A nanobody against a Deinococcus colicin immunity protein

The starting design is a nanobody modelled against a colicin immunity protein from Deinococcus, or possibly one domain of it, and it sits on a largely helical surface. Nothing here was measured: every structure and outcome comes from computational prediction. Residues are numbered sequentially along each chain, without an antibody numbering scheme.

Target sequence: MDDSLNRDQLIALVRQLLQADVHDEDERGQILDTLQEQLLDPQLSDYIFWPDREMTAENIVDRARAYMPISLNWLPEQ

Starting nanobody: QVQLVESGGGSAQPGGSLRLSCAVSGSISNIFTMGWFRQAPGKQRELVARIFVINGRINYADSVKGRFTISRDNGWNTVYLQSNSLKPEDSAVYYCNVKTFNNRPPSLDNYWGQGTQVTVSS

The binder's Phe32 in CDR1 rests against target Leu13 and Ile31. From CDR3, Phe101, Pro106 and Leu108 cover the target from Leu5 to Gln16, while Lys99 pairs with its Glu27. CDR2 brings Phe52 and Ile54 to the surface, along with salt bridges from Arg50 to target Asp24 and from Arg57 to target Asp33 and Glu37. Each design is made from, and compared with, the best so far, called the incumbent.

The first design has glycine in place of Leu108, which lies against target Leu13 and Gln16. Predicted affinity falls. Glycine only grazes Gln16, the pose shifts, and binder Phe32 and Ile54 lose contacts too, suggesting that the leucine helps seat the nanobody.

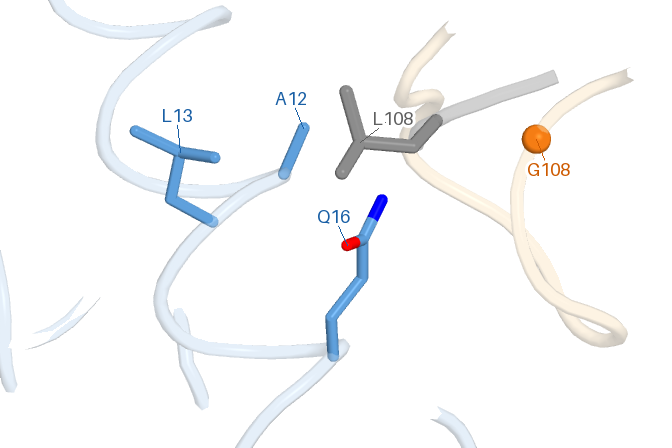
Glycine in place of Leu108 near target Ala12, Leu13 and Gln16, with the old side chain gray, the new residue orange and the target blue. Dashes in these pictures mark polar contacts in a single prediction; the description keeps to bonds found in a majority of the models.

Methionine goes in place of Val53, a CDR2 residue that just brushes target Met1. Predicted affinity is about the same, and the starting design stays. The methionine finds no lasting partner, so its length probably goes unused.

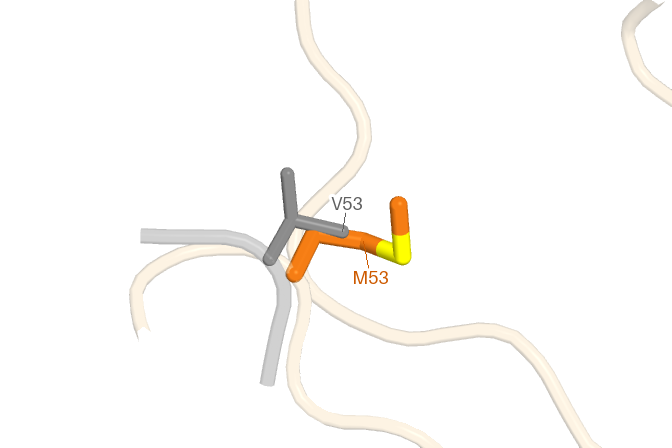
Methionine in place of Val53, with no target residue near enough to draw.

Glycine in place of Lys99 removes a side chain that both lies along target Glu27 and forms a salt bridge with it. The result is a poorer predicted binder. Glycine makes no consistent contact, and the missing charge pair is the likely cost.

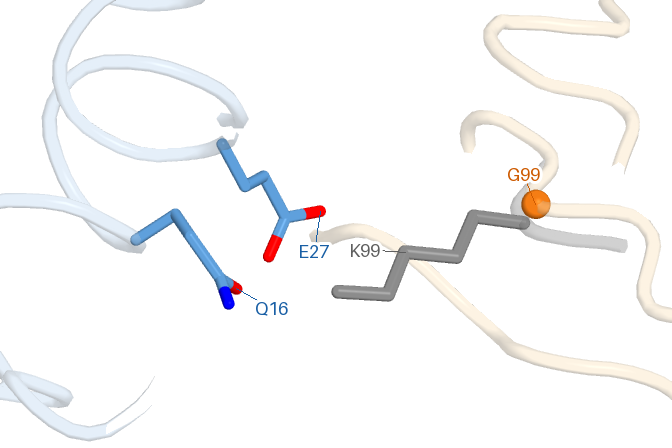
Glycine in place of Lys99, with target Gln16 and Glu27.

Next comes glycine in place of Phe52, whose ring covers target Glu27 and Gln30. Predicted affinity hardly moves, and the phenylalanine is kept. Glycine is left skimming Gln30, but binder Asn55 gains hydrogen bonds to Gln30 and Thr34, which may compensate.

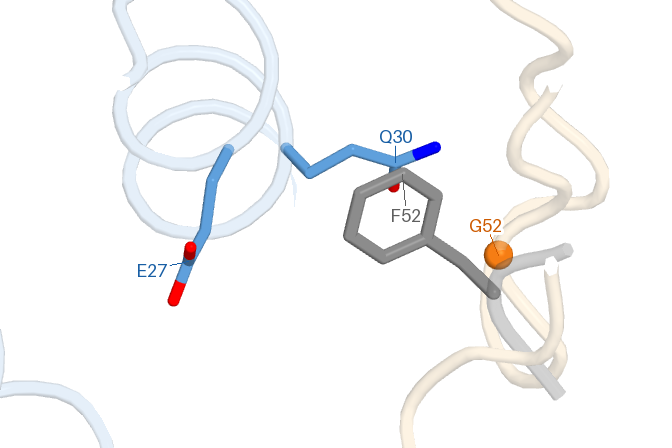
Glycine in place of Phe52, with target Glu27 and Gln30.

Another design puts phenylalanine in place of Lys99, the partner of target Glu27. Predicted affinity drops. The ring still touches Glu27 but cannot form a salt bridge. Together with the glycine result, this suggests that the position needs positive charge more than bulk.

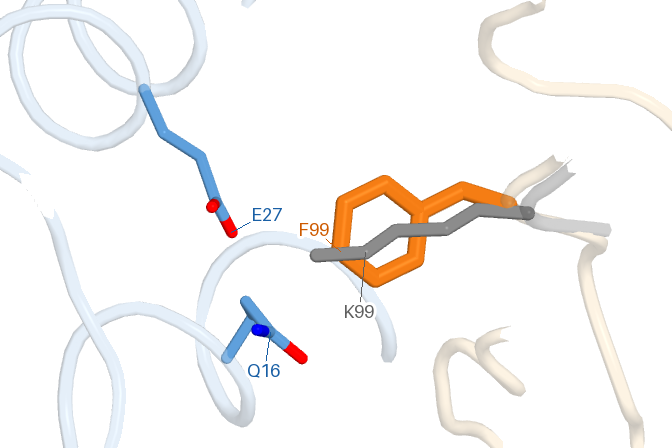
Phenylalanine in place of Lys99, with target Gln16 and Glu27.

Serine goes in place of Asn59, a CDR2 residue in only faint contact with target Asp26 and Gln30. This is a better predicted binder and becomes the incumbent. The serine hydrogen-bonds to Asp26, and binder Arg50 gains a salt bridge to the same aspartate. A small hydroxyl side chain seems to suit the acid while leaving room for the arginine.

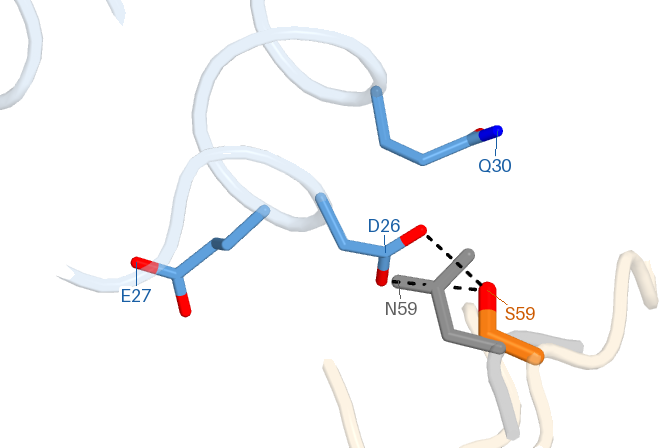
Serine in place of Asn59, with target Asp26, Glu27 and Gln30.

Tyrosine in place of Arg104 changes a CDR3 residue with no regular hold on the target. Predicted affinity is essentially level, so the incumbent stands. The tyrosine does not engage either, probably because this position lies outside the working interface.

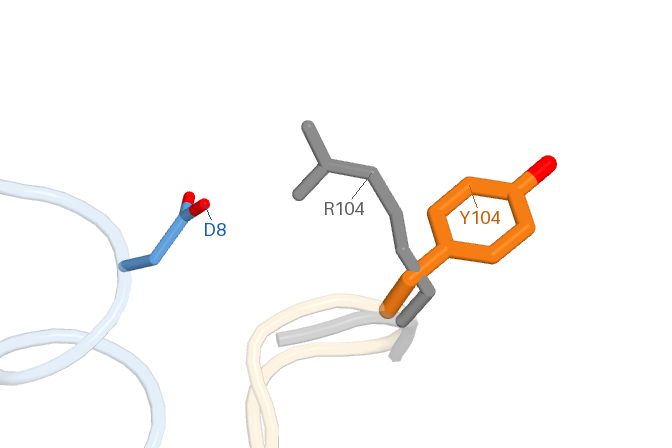
Tyrosine in place of Arg104, with target Asp8.

In CDR2, tyrosine goes in place of Asn55, which lightly touches target Gln30, Thr34 and Glu37. Predicted affinity rises, and the mutation joins Ser59 in the incumbent. The ring lies against target Asp3, Thr34 and Glu37, and the tyrosine hydrogen-bonds to Gln38. Its greater reach appears to turn a loose approach into real contact.

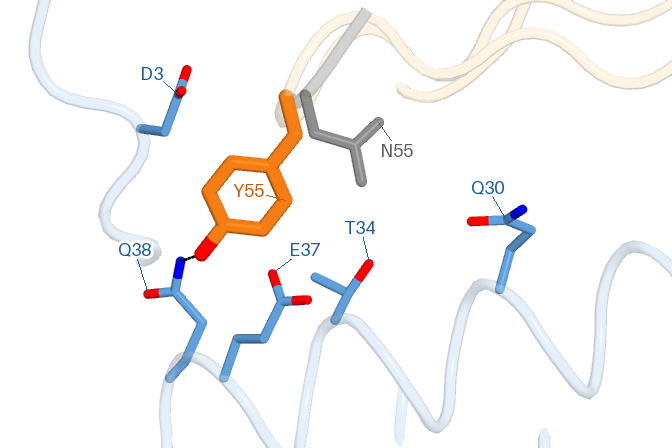
Tyrosine in place of Asn55, with target Asp3, Gln30, Thr34, Glu37 and Gln38.

Glutamate in place of Pro105 alters another CDR3 residue that stays clear of the target. There is no appreciable change in predicted affinity, and the mutation is not adopted. The glutamate also finds no partner, and neighboring Pro106 loses touch with target Ala12 at no evident cost.

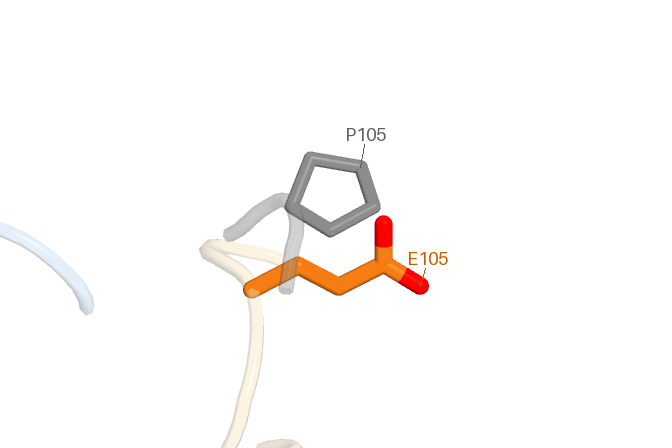
Glutamate in place of Pro105, with no target residue within drawing range.

The next design has tyrosine in place of Ser59, the hydrogen-bond partner of target Asp26. It is a far poorer predicted binder. The tyrosine reaches target Gln30 and hydrogen-bonds to Asp33, but both the serine's bond and binder Arg50's salt bridge to Asp26 are gone. The ring is probably too large for that arrangement, and its new contacts do not repay the loss.

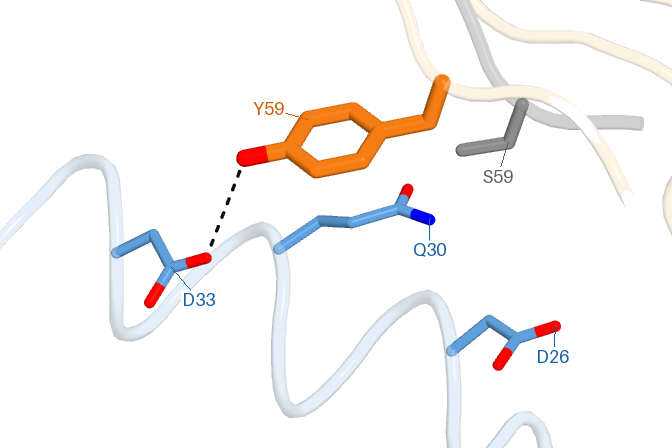
Tyrosine in place of Ser59, with target Asp26, Gln30 and Asp33.

Histidine goes in place of Ile54, which in the incumbent rests on target Leu5. Predicted affinity falls sharply. The histidine keeps that contact and adds a hydrogen bond to the backbone of target Asp2, so the contacts do not explain the size of the fall. A polar ring may simply fit worse here than a branched hydrocarbon.

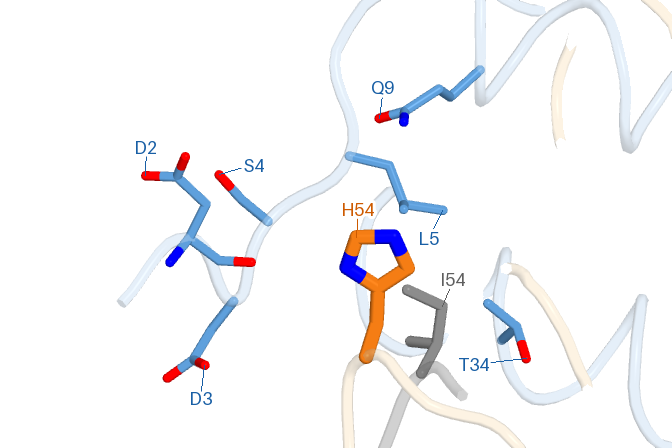
Histidine in place of Ile54, with target Asp2, Asp3, Ser4, Leu5, Gln9 and Thr34.

Two mutations come together: tryptophan in place of Phe52, which covers target Glu27 and Gln30, and isoleucine in place of Pro106, which meets target Asp8, Ile11 and Ala12 and hydrogen-bonds through its backbone to Arg15. The pair makes a poorer predicted binder. Isoleucine retains those contacts and leans on Arg15 as well, while tryptophan loses Glu27. Binder Tyr55 also slips from Thr34, and Leu108 from Leu13. The added bulk may unsettle the fit, but neither mutation can be singled out.

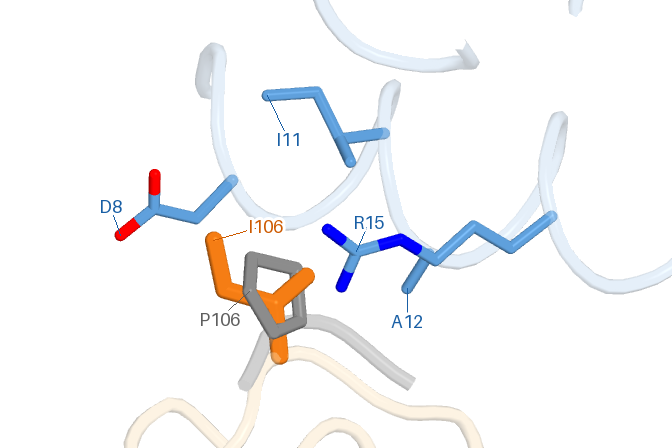
Isoleucine in place of Pro106, with target Asp8, Ile11, Ala12 and Arg15.

Another pairing has arginine in place of Asn30, a CDR1 residue that grazes target Gln9, and glutamate in place of the noncontacting Pro105. Predicted affinity rises, and both mutations enter the incumbent. The arginine hydrogen-bonds to Gln9 and to the backbone of target Asp2 and Ser4, while the glutamate still has no partner. Since the glutamate alone made no difference, the gain probably comes from arginine, whose long side chain carries several hydrogen-bond donors to the target's N-terminal loop.

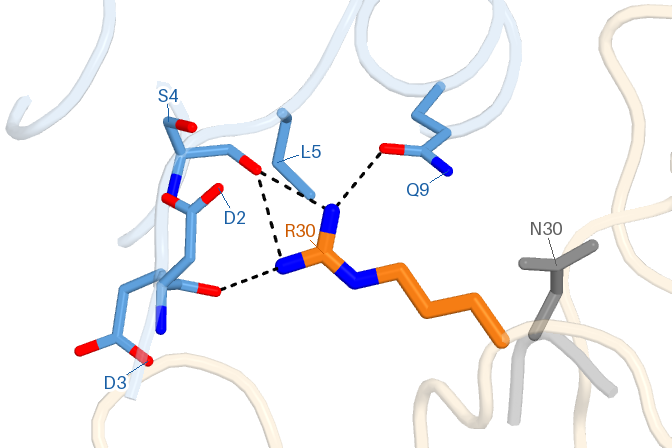
Arginine in place of Asn30, with target Asp2, Asp3, Ser4, Leu5 and Gln9.

Lysine goes in place of Ile54, now nestled among target Asp3, Leu5 and Thr34. This design is a poorer predicted binder. Lysine makes only glancing contact with Asp3, Thr34 and Gln38, leaves Leu5, and forms no salt bridge despite the nearby acids. As with histidine, the site appears to prefer a nonpolar side chain.

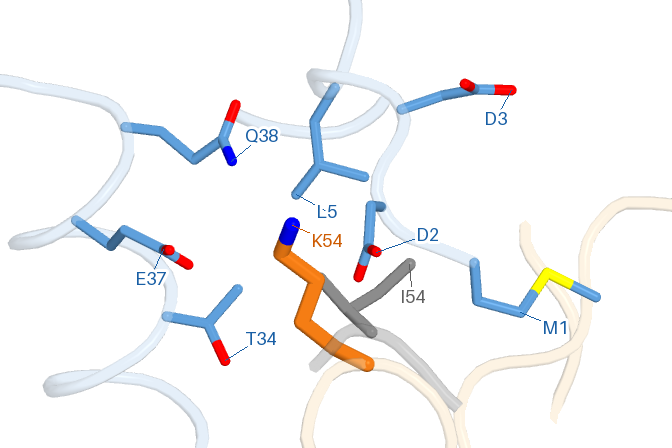
Lysine in place of Ile54, with target residues including Asp3, Leu5, Thr34 and Gln38.

Phenylalanine in place of Tyr55 takes the hydroxyl from a residue that lies against target Asp3, Thr34 and Glu37 and hydrogen-bonds to Gln38. Predicted affinity declines. The ring keeps its neighbors and only the bond to Gln38 disappears, good evidence that the hydroxyl contributes in the model.

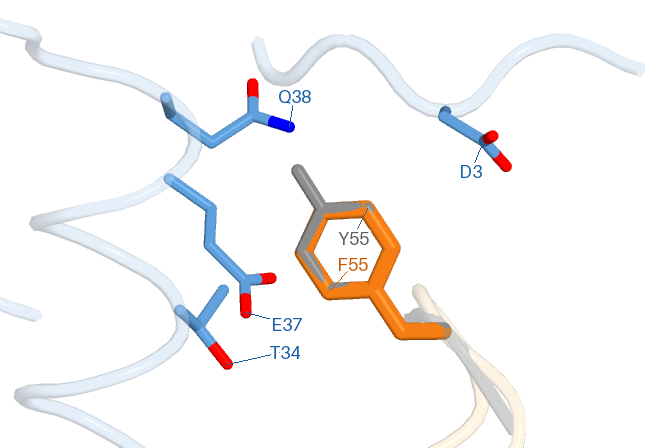
Phenylalanine in place of Tyr55, with target Asp3, Thr34, Glu37 and Gln38.

Tyrosine in place of Phe52, over target Glu27 and Gln30, is combined with glycine in place of Pro106, which touches target Asp8 and Ile11 and bonds through its backbone to Arg15. Predicted affinity falls. Tyrosine keeps the ring contacts and adds hydrogen bonds to target Asp26 and the Glu27 backbone. Glycine keeps the Arg15 bond and gains a backbone bond with Ala12, but gives up Asp8 and Ile11. Losing proline's contacts and rigidity may outweigh the new bonds, though the two mutations are not separated.

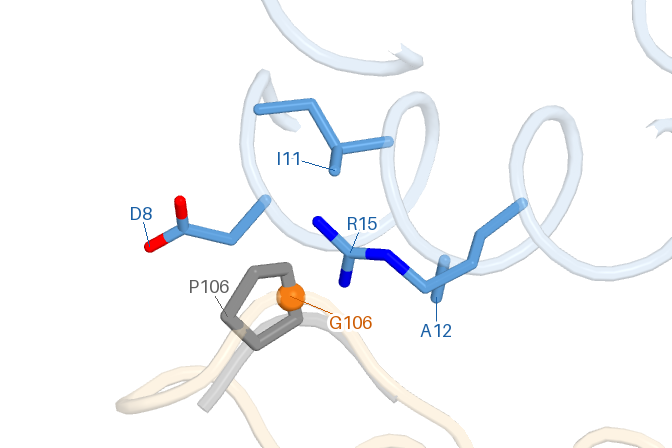
Glycine in place of Pro106, with target Asp8, Ile11, Ala12 and Arg15.

Leucine in place of Ser59, which bonds to target Asp26, is tried with isoleucine in place of Phe101, which spans target Leu5, Gln9, Ala12 and Leu13. The design is a much poorer predicted binder. Leucine touches Asp26 without a hydrogen bond, and binder Arg50 again loses its salt bridge there. Isoleucine reaches only Gln9 and Leu13, and binder Arg30 lets go of Gln9. Either mutation, or both, could account for the fall.

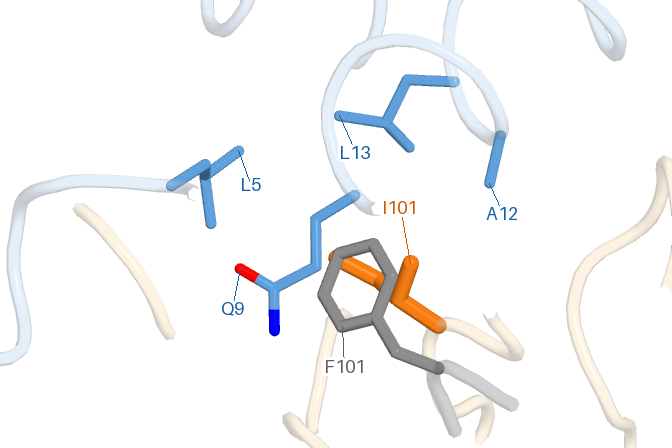
Isoleucine in place of Phe101, with target Leu5, Gln9, Ala12 and Leu13.

The best design overall carries Arg30, Tyr55, Ser59 and Glu105. It is a far better predicted binder than the start, and its interface is modelled with confidence.

Final nanobody: QVQLVESGGGSAQPGGSLRLSCAVSGSISRIFTMGWFRQAPGKQRELVARIFVIYGRISYADSVKGRFTISRDNGWNTVYLQSNSLKPEDSAVYYCNVKTFNNREPSLDNYWGQGTQVTVSS

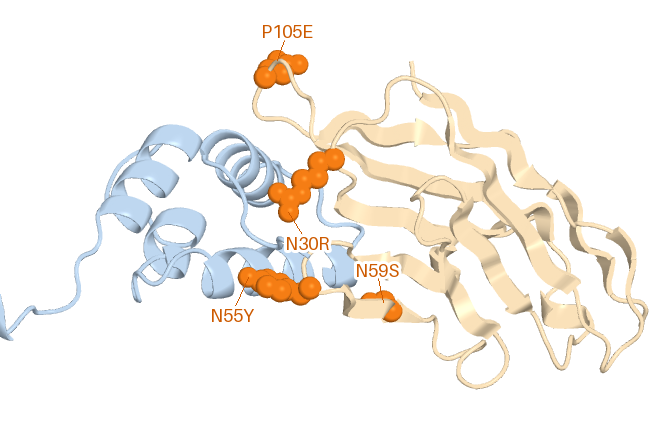
The final complex, with the target pale blue, the binder pale orange and the side chains that differ from the start as orange spheres.

Against this target, the predictions favor a nonpolar center surrounded by well-placed polar contacts. Binder Phe32, Ile54 and Phe101 cover target Leu5, Leu13 and Ile31, with Pro106 and Leu108 extending along the helix from Asp8 to Gln16. Position 54 does best with isoleucine and 108 with leucine rather than glycine. The case for Phe101 and Pro106 rests on paired mutations, and Phe32 and Arg50 were never varied.

The target's acidic Asp24, Asp26 and Glu27 are best met by binder Arg50, a positive charge at 99 and a small hydrogen-bonding residue at 59. At the rim, the predictions favor arginine at 30 for the N-terminal loop and tyrosine at 55, with its hydroxyl, for Gln38. Binder positions 53, 104 and 105 appear to offer little, and the ring at 52 seems dispensable. The changes to avoid are bulk at 59, polar or charged residues at 54, loss of the charge at 99, and new hydrogen bonds bought at the expense of a good existing fit.